The target is a TetR family transcriptional regulator from an Actinomycetes bacterium, possibly one domain of the full protein. The site is a largely helical surface, with a hydrophobic patch beside loops rich in polar residues. The binder is an antibody Fv. All structures here, and every gain, loss or lack of change in affinity, come from computation rather than measurement.

Target sequence: MIIVIEISYEGRHIQMKRRNIRQEMISGAINLLAERGVQGTSFAVVTEATDTPRGSIYHHFPGGKNELIEAAVASIGSVVKTLIDAVDVSSPIEVVEQFVGSWRALLLANNFASNCAVANVSLGAGDDDSLRDSAGGVFNDWRESLASAFERSGVDRDDAVDFADVCLAAVEGAMILGRASGSDDIFDALSRQLSKLVG

Starting Fv: VH: EVQLLESGGDLIQPGGSLRLSCAASGVTFDSYYMSWVRQAPGKGLEWVSIITGGGSSYYADSVKGRFTISRDNSKNTLYLQMHSLRAEDTAVYYCARYPSGRHKPVWGKGTTVTVSS VL: DIVMTQSPSFLSASVGDRVTITCRASQGVVLFVAWYQQKPGKAPKLLIQAFGNLQSGVPSRFSGSGSGTEFTLTISSLQPEDFATYYCQQTFSRPRTFGQGTKVEIK

Computed backbone of the complex, before any changes:
């Protein structure tokens, strides 16, 4: 059974609720997107993973597979944004270490079986403008949150934007390499070199 | 349904060696992050070691160099090889499957290691 | 190693009470804290994971909150089956250390 992740009105409160079928389907889709990409994420697989009748998925997502994928992208995008907004901003080095460490912790939590769901949607969208725009919007939100963290740590705006772009590109690349190798050792190099960059 | 069953706990003298096993059923073992956690009598939980699906292993400082975690995917079995045992290694040792995506953590029932003269 | 310090270490309470257990990390762990329940002679049971991947059997009276270095487990109305020892664990970095535990007993 897949249990829906729910962050409360303060963004830090996690609460179990009665079965919410729509949210369970969203959580299942996030996991499938991360593991298998867009092509490997179908209503049949989602309904099997959530133990729901296939007909009920059209009730919750009348816009079809794209509506489900967009909801999944928005949901994981918000969770990751909350992580970025929670990093310690006492110094630029601490921002790097907590941001890189958070990505590393996410990779380990998924047992190296997964890539970033948003990245997989971006790669797998093809010519689908709706899916590309959803993924792009989430990446833009993450970049702005990280740039804001660098600014609050004392970095001027122009450098903060550049640091955010470099750090995000680096952790996304490290997830790909980490999944391919079954090792998170590359994150040690990221932490060291990005800390030098911002320090 | 995944079940984990530890074995190999024993009474042993300081400096001795012991190998713990954790047999898994209800799942193919080969992609899961597996760990050992111990609990000394009357004390709290202490993380000991973890092995990733890719085979990388990590250890708490208190056991590094003395303990080796490994897995045999053909037997669905996790191992903890312990050498140079000390009195402070006395504990119940649990194996656990770390949570991933749609799978929750699973804990075994524990196996008891006692290190005493 | 990141040290997790729970308070209180021991708590006496009555059925129906609201119970709050606090866990403080020696370094920031962002949102990566989990909570476990353990009854005597039993393996620990996960109650709250960072971002809330819980078994359907965990009652809604349990909730977790916090970020950075301070985290709280709340039991909104204590039930007889909730008398146990509770542990926090940071899952941000290795080793994934546990707090020393909070024993909740009948008043």
């Amino acid at each position: 059974m897949i249990i829906v992740i729910e962050i409360s009105y303060e963004g830090r409160h996690i609460q179990m609720k009665r079965r919410n079928i729509r949210q369970e389907m969203i959580s299942g889709a996030i996991n499938l997107l991360a593991e298998r990409g867009v092509q490997g994420t179908s209503f049949a697989v989602v309904t099997e993973a959530t133990d729901t009748p296939r007909g009920s998925i059209y009730h919750h997502f009348p816009g079809g597979k794209n509506e489900l994928i967009e909801a999944a992208v928005a949901s994981i995008g918000s969770v990751v944004k909350t992580l970025i907004d929670a990093v310690d901003v006492s110094s630029p080095i601490e921002v790097v270490e907590q941001f890189v460490g958070s990505w590393r912790a996410l990779l380990l939590a998924n047992n190296f079986a997964s890539n970033c769901a948003v990245a997989n949607v971006s790669l797998g969208a093809g010519d689908d403008d709706s899916l590309r725009d959803s993924a792009g919007g989430v990446f833009n939100d993450w970049r702005e949150s990280l740039a804001s963290a660098f600014e609050r740590s004392g970095v001027d705006r122009d450098d903060a934007v550049d640091f955010a772009d470099v750090c995000l590109a680096a952790v996304e690349g490290a997830m790909i390499l980490g999944r391919a190798s079954g090792s998170d050792d590359i994150f040690d190099a990221l932490s060291r070199q990005l800390s030098k960059l911002v320090g | 349904e995944v079940q984990l069953l530890e074995s190999g706990g024993d009474l042993i003298q300081p400096g001795g060696s012991l190998r713990l096993s954790c047999a898994a059923s209800g799942v193919t073992f080969d992609s899961y992050y597996m760990s050992w956690v111990r609990q000394a009598p009357g004390k709290g939980l202490e993380w000991v070691s973890i092995i990733t699906g890719g085979g990388s292993s990590y250890y708490a400082d208190s056991v590094k160099g003395r303990f080796t975690i490994s897995r045999d995917n053909s037997k669905n079995t996790l191992y903890l090889q312990m050498h140079s045992l000390r009195a402070e290694d006395t504990a119940v040792y649990y194996c656990a499957r770390y949570p991933s995506g749609r799978h929750k953590p699973v804990w075994g029932k524990g196996t008891t290691v006692t290190v005493s003269s | 190693d990141i040290v997790m310090t729970q308070s209180p270490s021991f708590l006496s309470a009555s059925v129906g009470d609201r119970v709050t257990i606090t866990c403080r990390a020696s370094q920031g762990v962002v949102l990566f804290v989990a909570w476990y329940q353990q009854k005597p002679g039993k393996a620990p049971k996960l109650l709250i994971q960072a971002f809330g991947n819980l078994q359907s059997g965990v009652p809604s009276r349990f909730s977790g909150s916090g970020s950075g270095t301070e985290f709280t487990l709340t039991i909104s109305s204590l039930q007889p089956e909730d008398f146990a020892t509770y542990y926090c664990q940071q899952t941000f970095s290795r080793p994934r250390t546990f707090g020393q535990g909070t024993k909740v007993e009948i008043k």

Numbering runs sequentially along each chain, not by an antibody scheme. Binder residues are marked VH or VL, and unmarked residues are the target's. At the outset, VL Val30, Leu31, Phe32 and Phe51 cluster around Leu83, while VH reaches Leu108, Asn111 and Phe112. Each variant is made from, and compared with, the best design so far, called the parent.

The first variant is VH S56R/VL G52S. VH Ser56 grazes Gly182 and Ser183, and VL Gly52 has no consistent target contact. Predicted affinity falls sharply. No reliable binding arrangement emerges, so the cause is uncertain: arginine may crowd the target loop, or the VL loop may need glycine's flexibility.

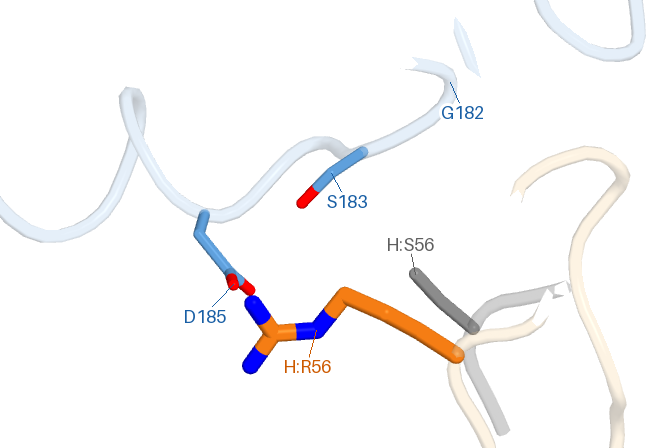
VH S56R laid onto the parent's pose near Gly182, Ser183 and Asp185, with the old side chain gray, the new one orange and target residues blue. Only one of the repeated predictions is pictured each time, with dashes for its possible hydrogen bonds; the description keeps to bonds found in a majority of the models.

In VH Y32Q/VL V30Y, the VH tyrosine only brushes Asn111, while the VL valine rests against Leu83, Ala86 and Gln98. The result is a large fall in predicted affinity, and the complex cannot be modelled with confidence. A ring may be too bulky for the valine's niche, although the VH replacement could also be responsible.

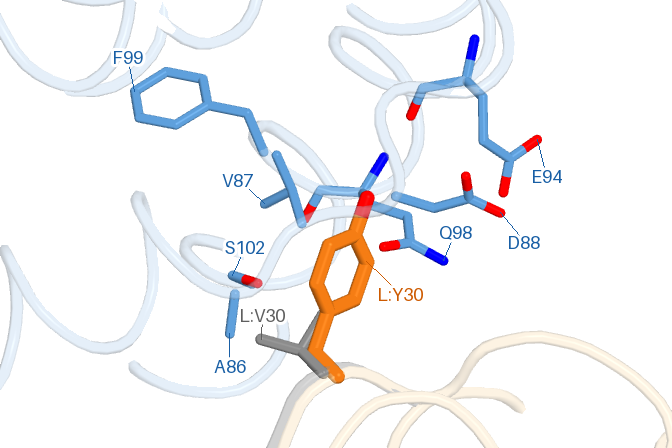
VL V30Y laid onto the parent's pose near Ala86, Gln98, Phe99 and Ser102.

VL F51L/L54G replaces a phenylalanine lying against Val79 and Leu83 and a leucine with no regular contact. Predicted affinity barely moves. The Fv shifts, VL Leu51 settles against Leu106, and VL Gly54 skims Ile3. One hydrophobic contact seems to substitute for another. The parent is kept.

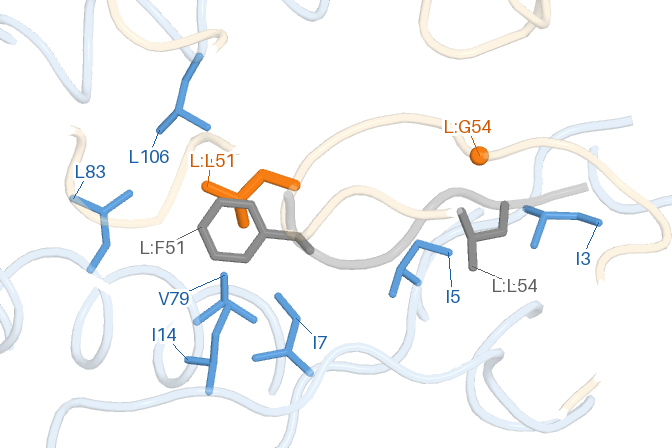
VL F51L/L54G near target residues including Ile3, Val79, Leu83 and Leu106.

VH R102K exchanges one basic side chain for another in CDR-H3, where the arginine lightly touches Asn31, Glu35 and Ala49. Predicted affinity falls. In an altered pose, the lysine makes only glancing contact with Met1 and Glu35, though VH Tyr33 gains packing on Phe112. Positive charge alone is apparently not what this position needs.

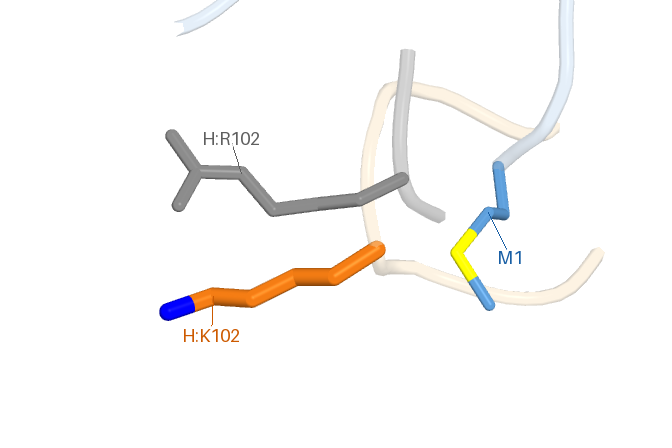
VH R102K near Met1, with the parent laid onto the new pose.

VH G101K/VL V30L enlarges a glycine that grazes Asn31 and Asn110, along with the valine seated on Leu83, Ala86 and Gln98. Here predicted affinity falls steeply, and no dependable pose is found. Either position may lack room. Both replacements of VL Val30 accompany large losses, suggesting a tight fit, but neither is tested alone.

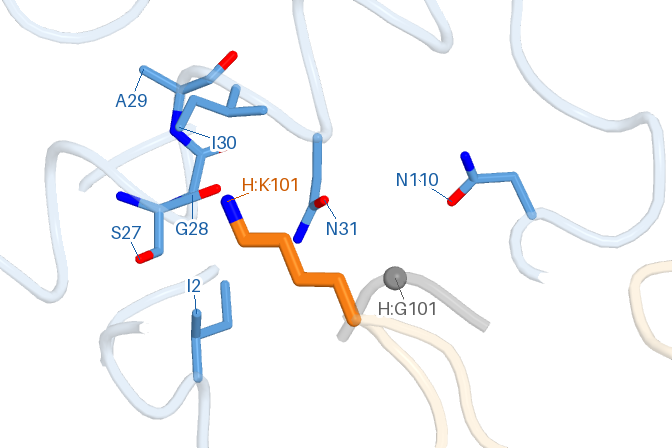
VH G101K laid onto the parent's pose near Ser27, Gly28, Asn31 and Asn110.

VH G54A adds a methyl group to a CDR-H2 residue that just reaches Gly182. Predicted affinity holds steady. The alanine skirts Ser181, Gly182 and Ser183. As the Fv moves, VH Tyr33 trades packing on Asn111 for Phe112, and VH Ser100 comes against Asn111. The methyl seems tolerated without adding much, and the parent stays.

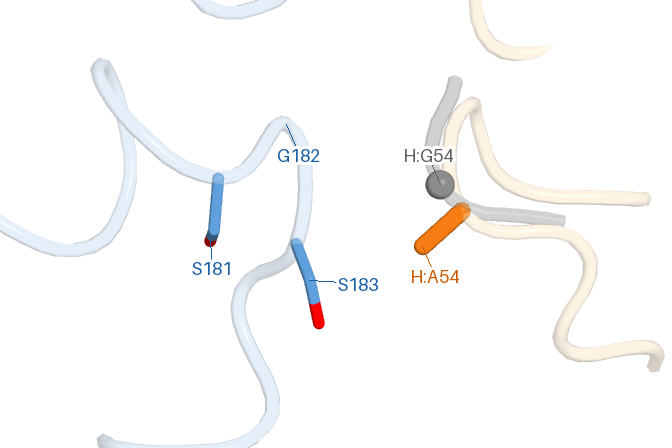
VH G54A beside Ser181, Gly182 and Ser183, with the parent laid onto the new pose.

VH Y33K/VL N53H alters two contact residues. The tyrosine lies against Leu108 and Asn111 and hydrogen-bonds to the latter through its backbone, while the asparagine leans on Ile5. A large fall in predicted affinity follows, with no trustworthy pose. Placing a charge beside Leu108 could be costly, but the histidine's share is unknown.

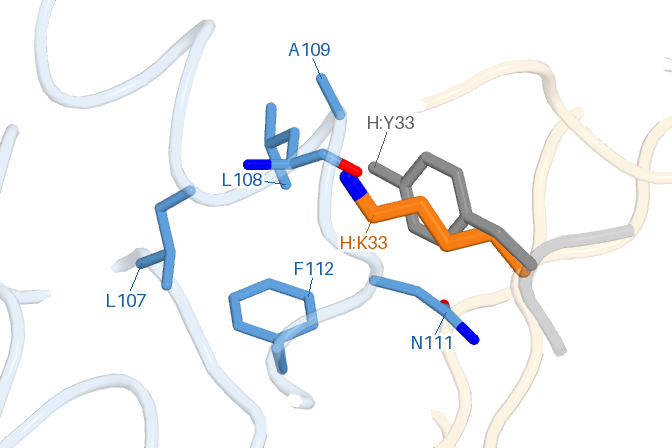
VH Y33K laid onto the parent's pose near Leu108, Asn111 and Phe112.

In VH S100F/VL Q55I, the serine makes faint contact with Asn110 and Asn111, and the glutamine has no lasting contact. Predicted affinity is essentially unchanged. The new ring meets Ala113 in a shifted pose, while the isoleucine stays clear of the target. So small a partner probably buries little of the ring. Neither replacement is retained.

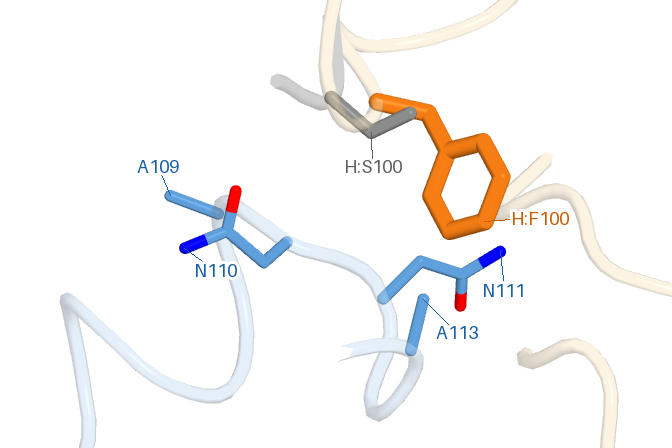
VH S100F near Ala109, Asn110, Asn111 and Ala113.

VL F32L/L54Y changes a phenylalanine nestled among Leu83, Ser102, Ala105 and Leu106, together with a leucine that makes no steady contact. Predicted affinity falls heavily, and the binding mode becomes uncertain. Leucine plausibly underfills the space the ring occupies, though harm from the new tyrosine cannot be excluded.

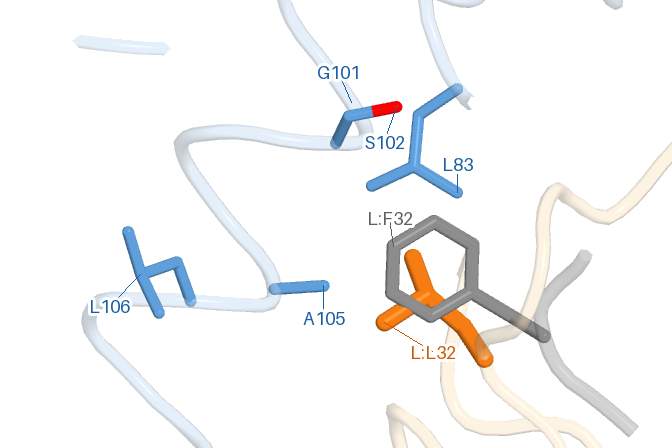
VL F32L among Leu83, Gly101, Ser102, Ala105 and Leu106.

VH G53R/K104P replaces a glycine that brushes Asn111 and a lysine without a regular partner. The effect on predicted affinity is neutral. The arginine only grazes Asn111, Phe112 and Arg179, and the proline finds no partner. The pose shifts, bringing VH Tyr33 against Phe112, VH Ser100 against Asn111 and VH Tyr58 into a hydrogen bond with Asp185. These added contacts do not explain the flat result, and the parent stands.

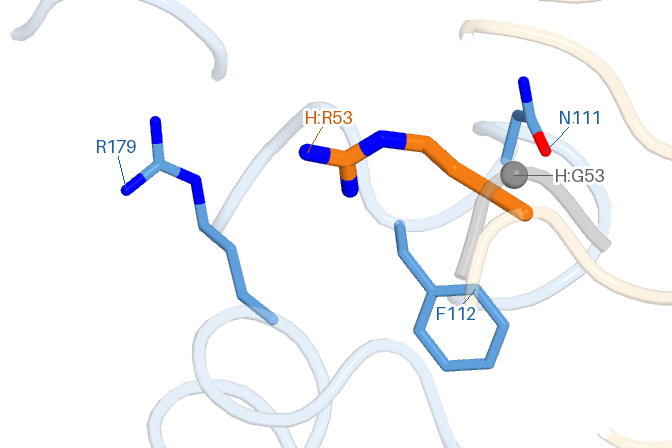
VH G53R near Asn111, Phe112 and Arg179.

VH G53P/R102N revisits the glycine beside Asn111 and the arginine loosely touching Asn31, Glu35 and Ala49. Predicted affinity rises, and this variant becomes the parent. The proline lies against Phe112, and the asparagine both packs and hydrogen-bonds with Asn31. In the adjusted pose, VH Thr52 bonds to the Gly182 backbone, VH Tyr58 bonds to Asp185 and VH Ser100 meets Asn111, while VH Ser31 loses its backbone bond to Asn111. Compact side chains seem to fit closely where arginine and lysine only graze, but the credit cannot be divided between the two replacements.

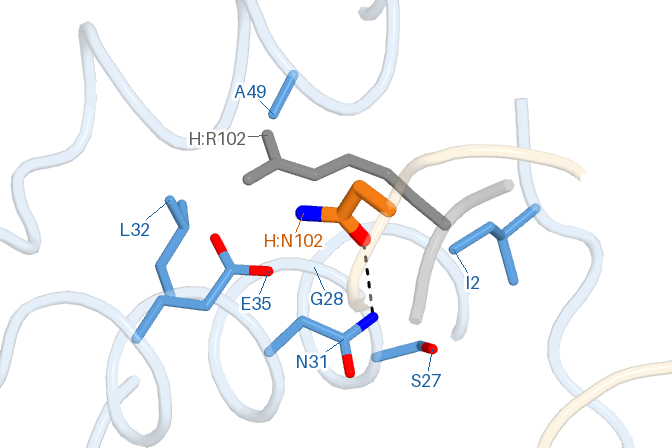
VH R102N near target residues including Asn31, Leu32, Glu35 and Ala49.

VH Y33A removes a ring that now rests on Leu108, at a position whose backbone hydrogen-bonds to Asn111. Predicted affinity rises, and the alanine is carried forward. The backbone bond survives, and VH Tyr98 now packs on Leu108. VH Ser31 regains its bond to Asn111 and the VH Gly101 backbone bonds to Glu35, although VH Ser100 loses a bond to the Asn110 backbone. A small side chain probably lets the neighbors close in. If lysine contributed to the earlier loss here, its charge or length is a likelier cause than the missing ring.

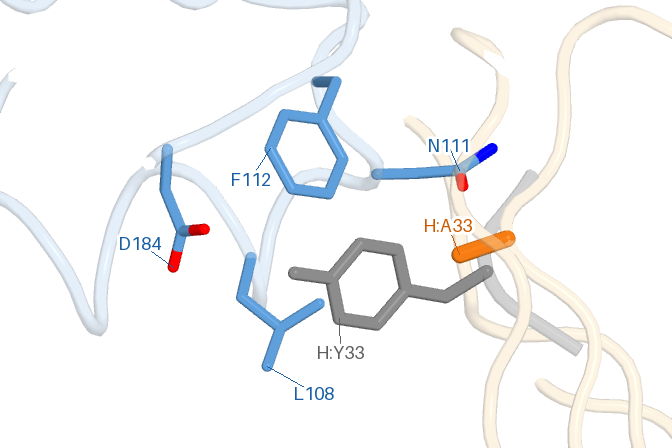
VH Y33A near Leu108, Asn111, Phe112 and Asp184.

VL R96L replaces a CDR-L3 arginine that presses against Leu108. With this single replacement predicted affinity rises, giving a new parent. The pose shifts and the leucine only just reaches Leu108, so its own packing does not explain the gain. Removing a charge from beside a hydrophobic residue, and from the vicinity of Arg104, may be what helps.

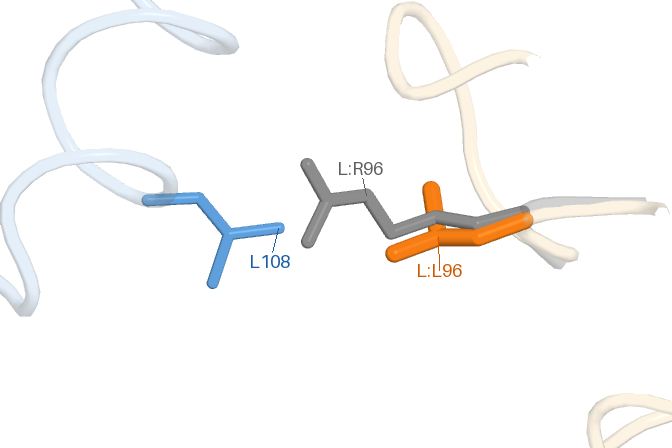
VL R96L beside Leu108.

VH S31R alters a serine whose backbone hydrogen-bonds to Asn111. Predicted affinity stays level. The Fv shifts and the arginine retains only a light touch on Asn111, with no evident partner for its charge. The parent is kept.

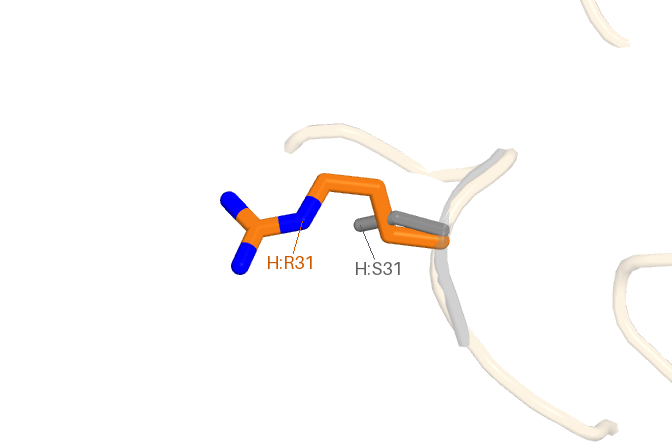
VH S31R, with no target residue close enough to be drawn.

The best design overall is VH Y33A/G53P/R102N with VL R96L. Its interface is modelled with confidence, and its predicted affinity is far above that of the starting Fv.

Final Fv: VH: EVQLLESGGDLIQPGGSLRLSCAASGVTFDSYAMSWVRQAPGKGLEWVSIITPGGSSYYADSVKGRFTISRDNSKNTLYLQMHSLRAEDTAVYYCARYPSGNHKPVWGKGTTVTVSS VL: DIVMTQSPSFLSASVGDRVTITCRASQGVVLFVAWYQQKPGKAPKLLIQAFGNLQSGVPSRFSGSGSGTEFTLTISSLQPEDFATYYCQQTFSRPLTFGQGTKVEIK

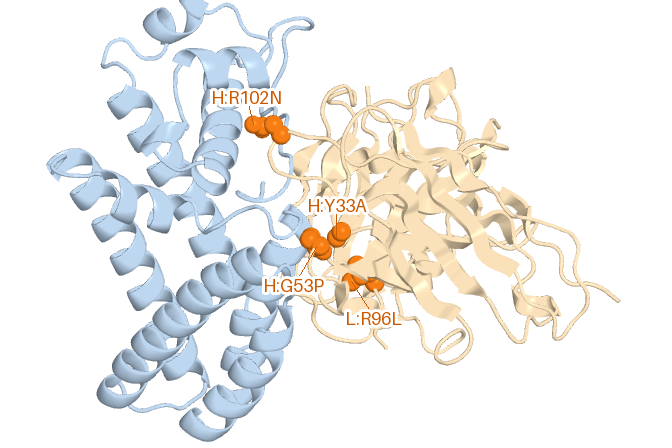
The final complex, with the target pale blue, the binder pale orange and side chains that differ from the start as orange spheres.

The predictions favor a snug hydrophobic cluster around Leu83 and Leu106: valine at VL 30, leucine at VL 31, an aromatic ring at VL 32, and phenylalanine or possibly leucine at VL 51. Around Leu108 they favor VH Tyr98 for packing, a small residue at VH 33 and an uncharged one at VL 96. Proline at VH 53 against Phe112 and asparagine at VH 102 against Asn31 are favored as a pair. Polar contacts complete the modelled interface: the backbones of VH 31 and 33 bond to Asn111, VH Thr52, Gly54, Ser56 and Tyr58 engage the stretch from Gly182 to Asp185, and VL Arg94 forms a salt bridge with Asp184.

The predictions argue against lysine at VH 102. Less certainly, because the evidence comes from paired replacements, they also discourage enlarging VL Val30, shrinking VL Phe32, and placing long basic side chains at VH 33, 56 or 101.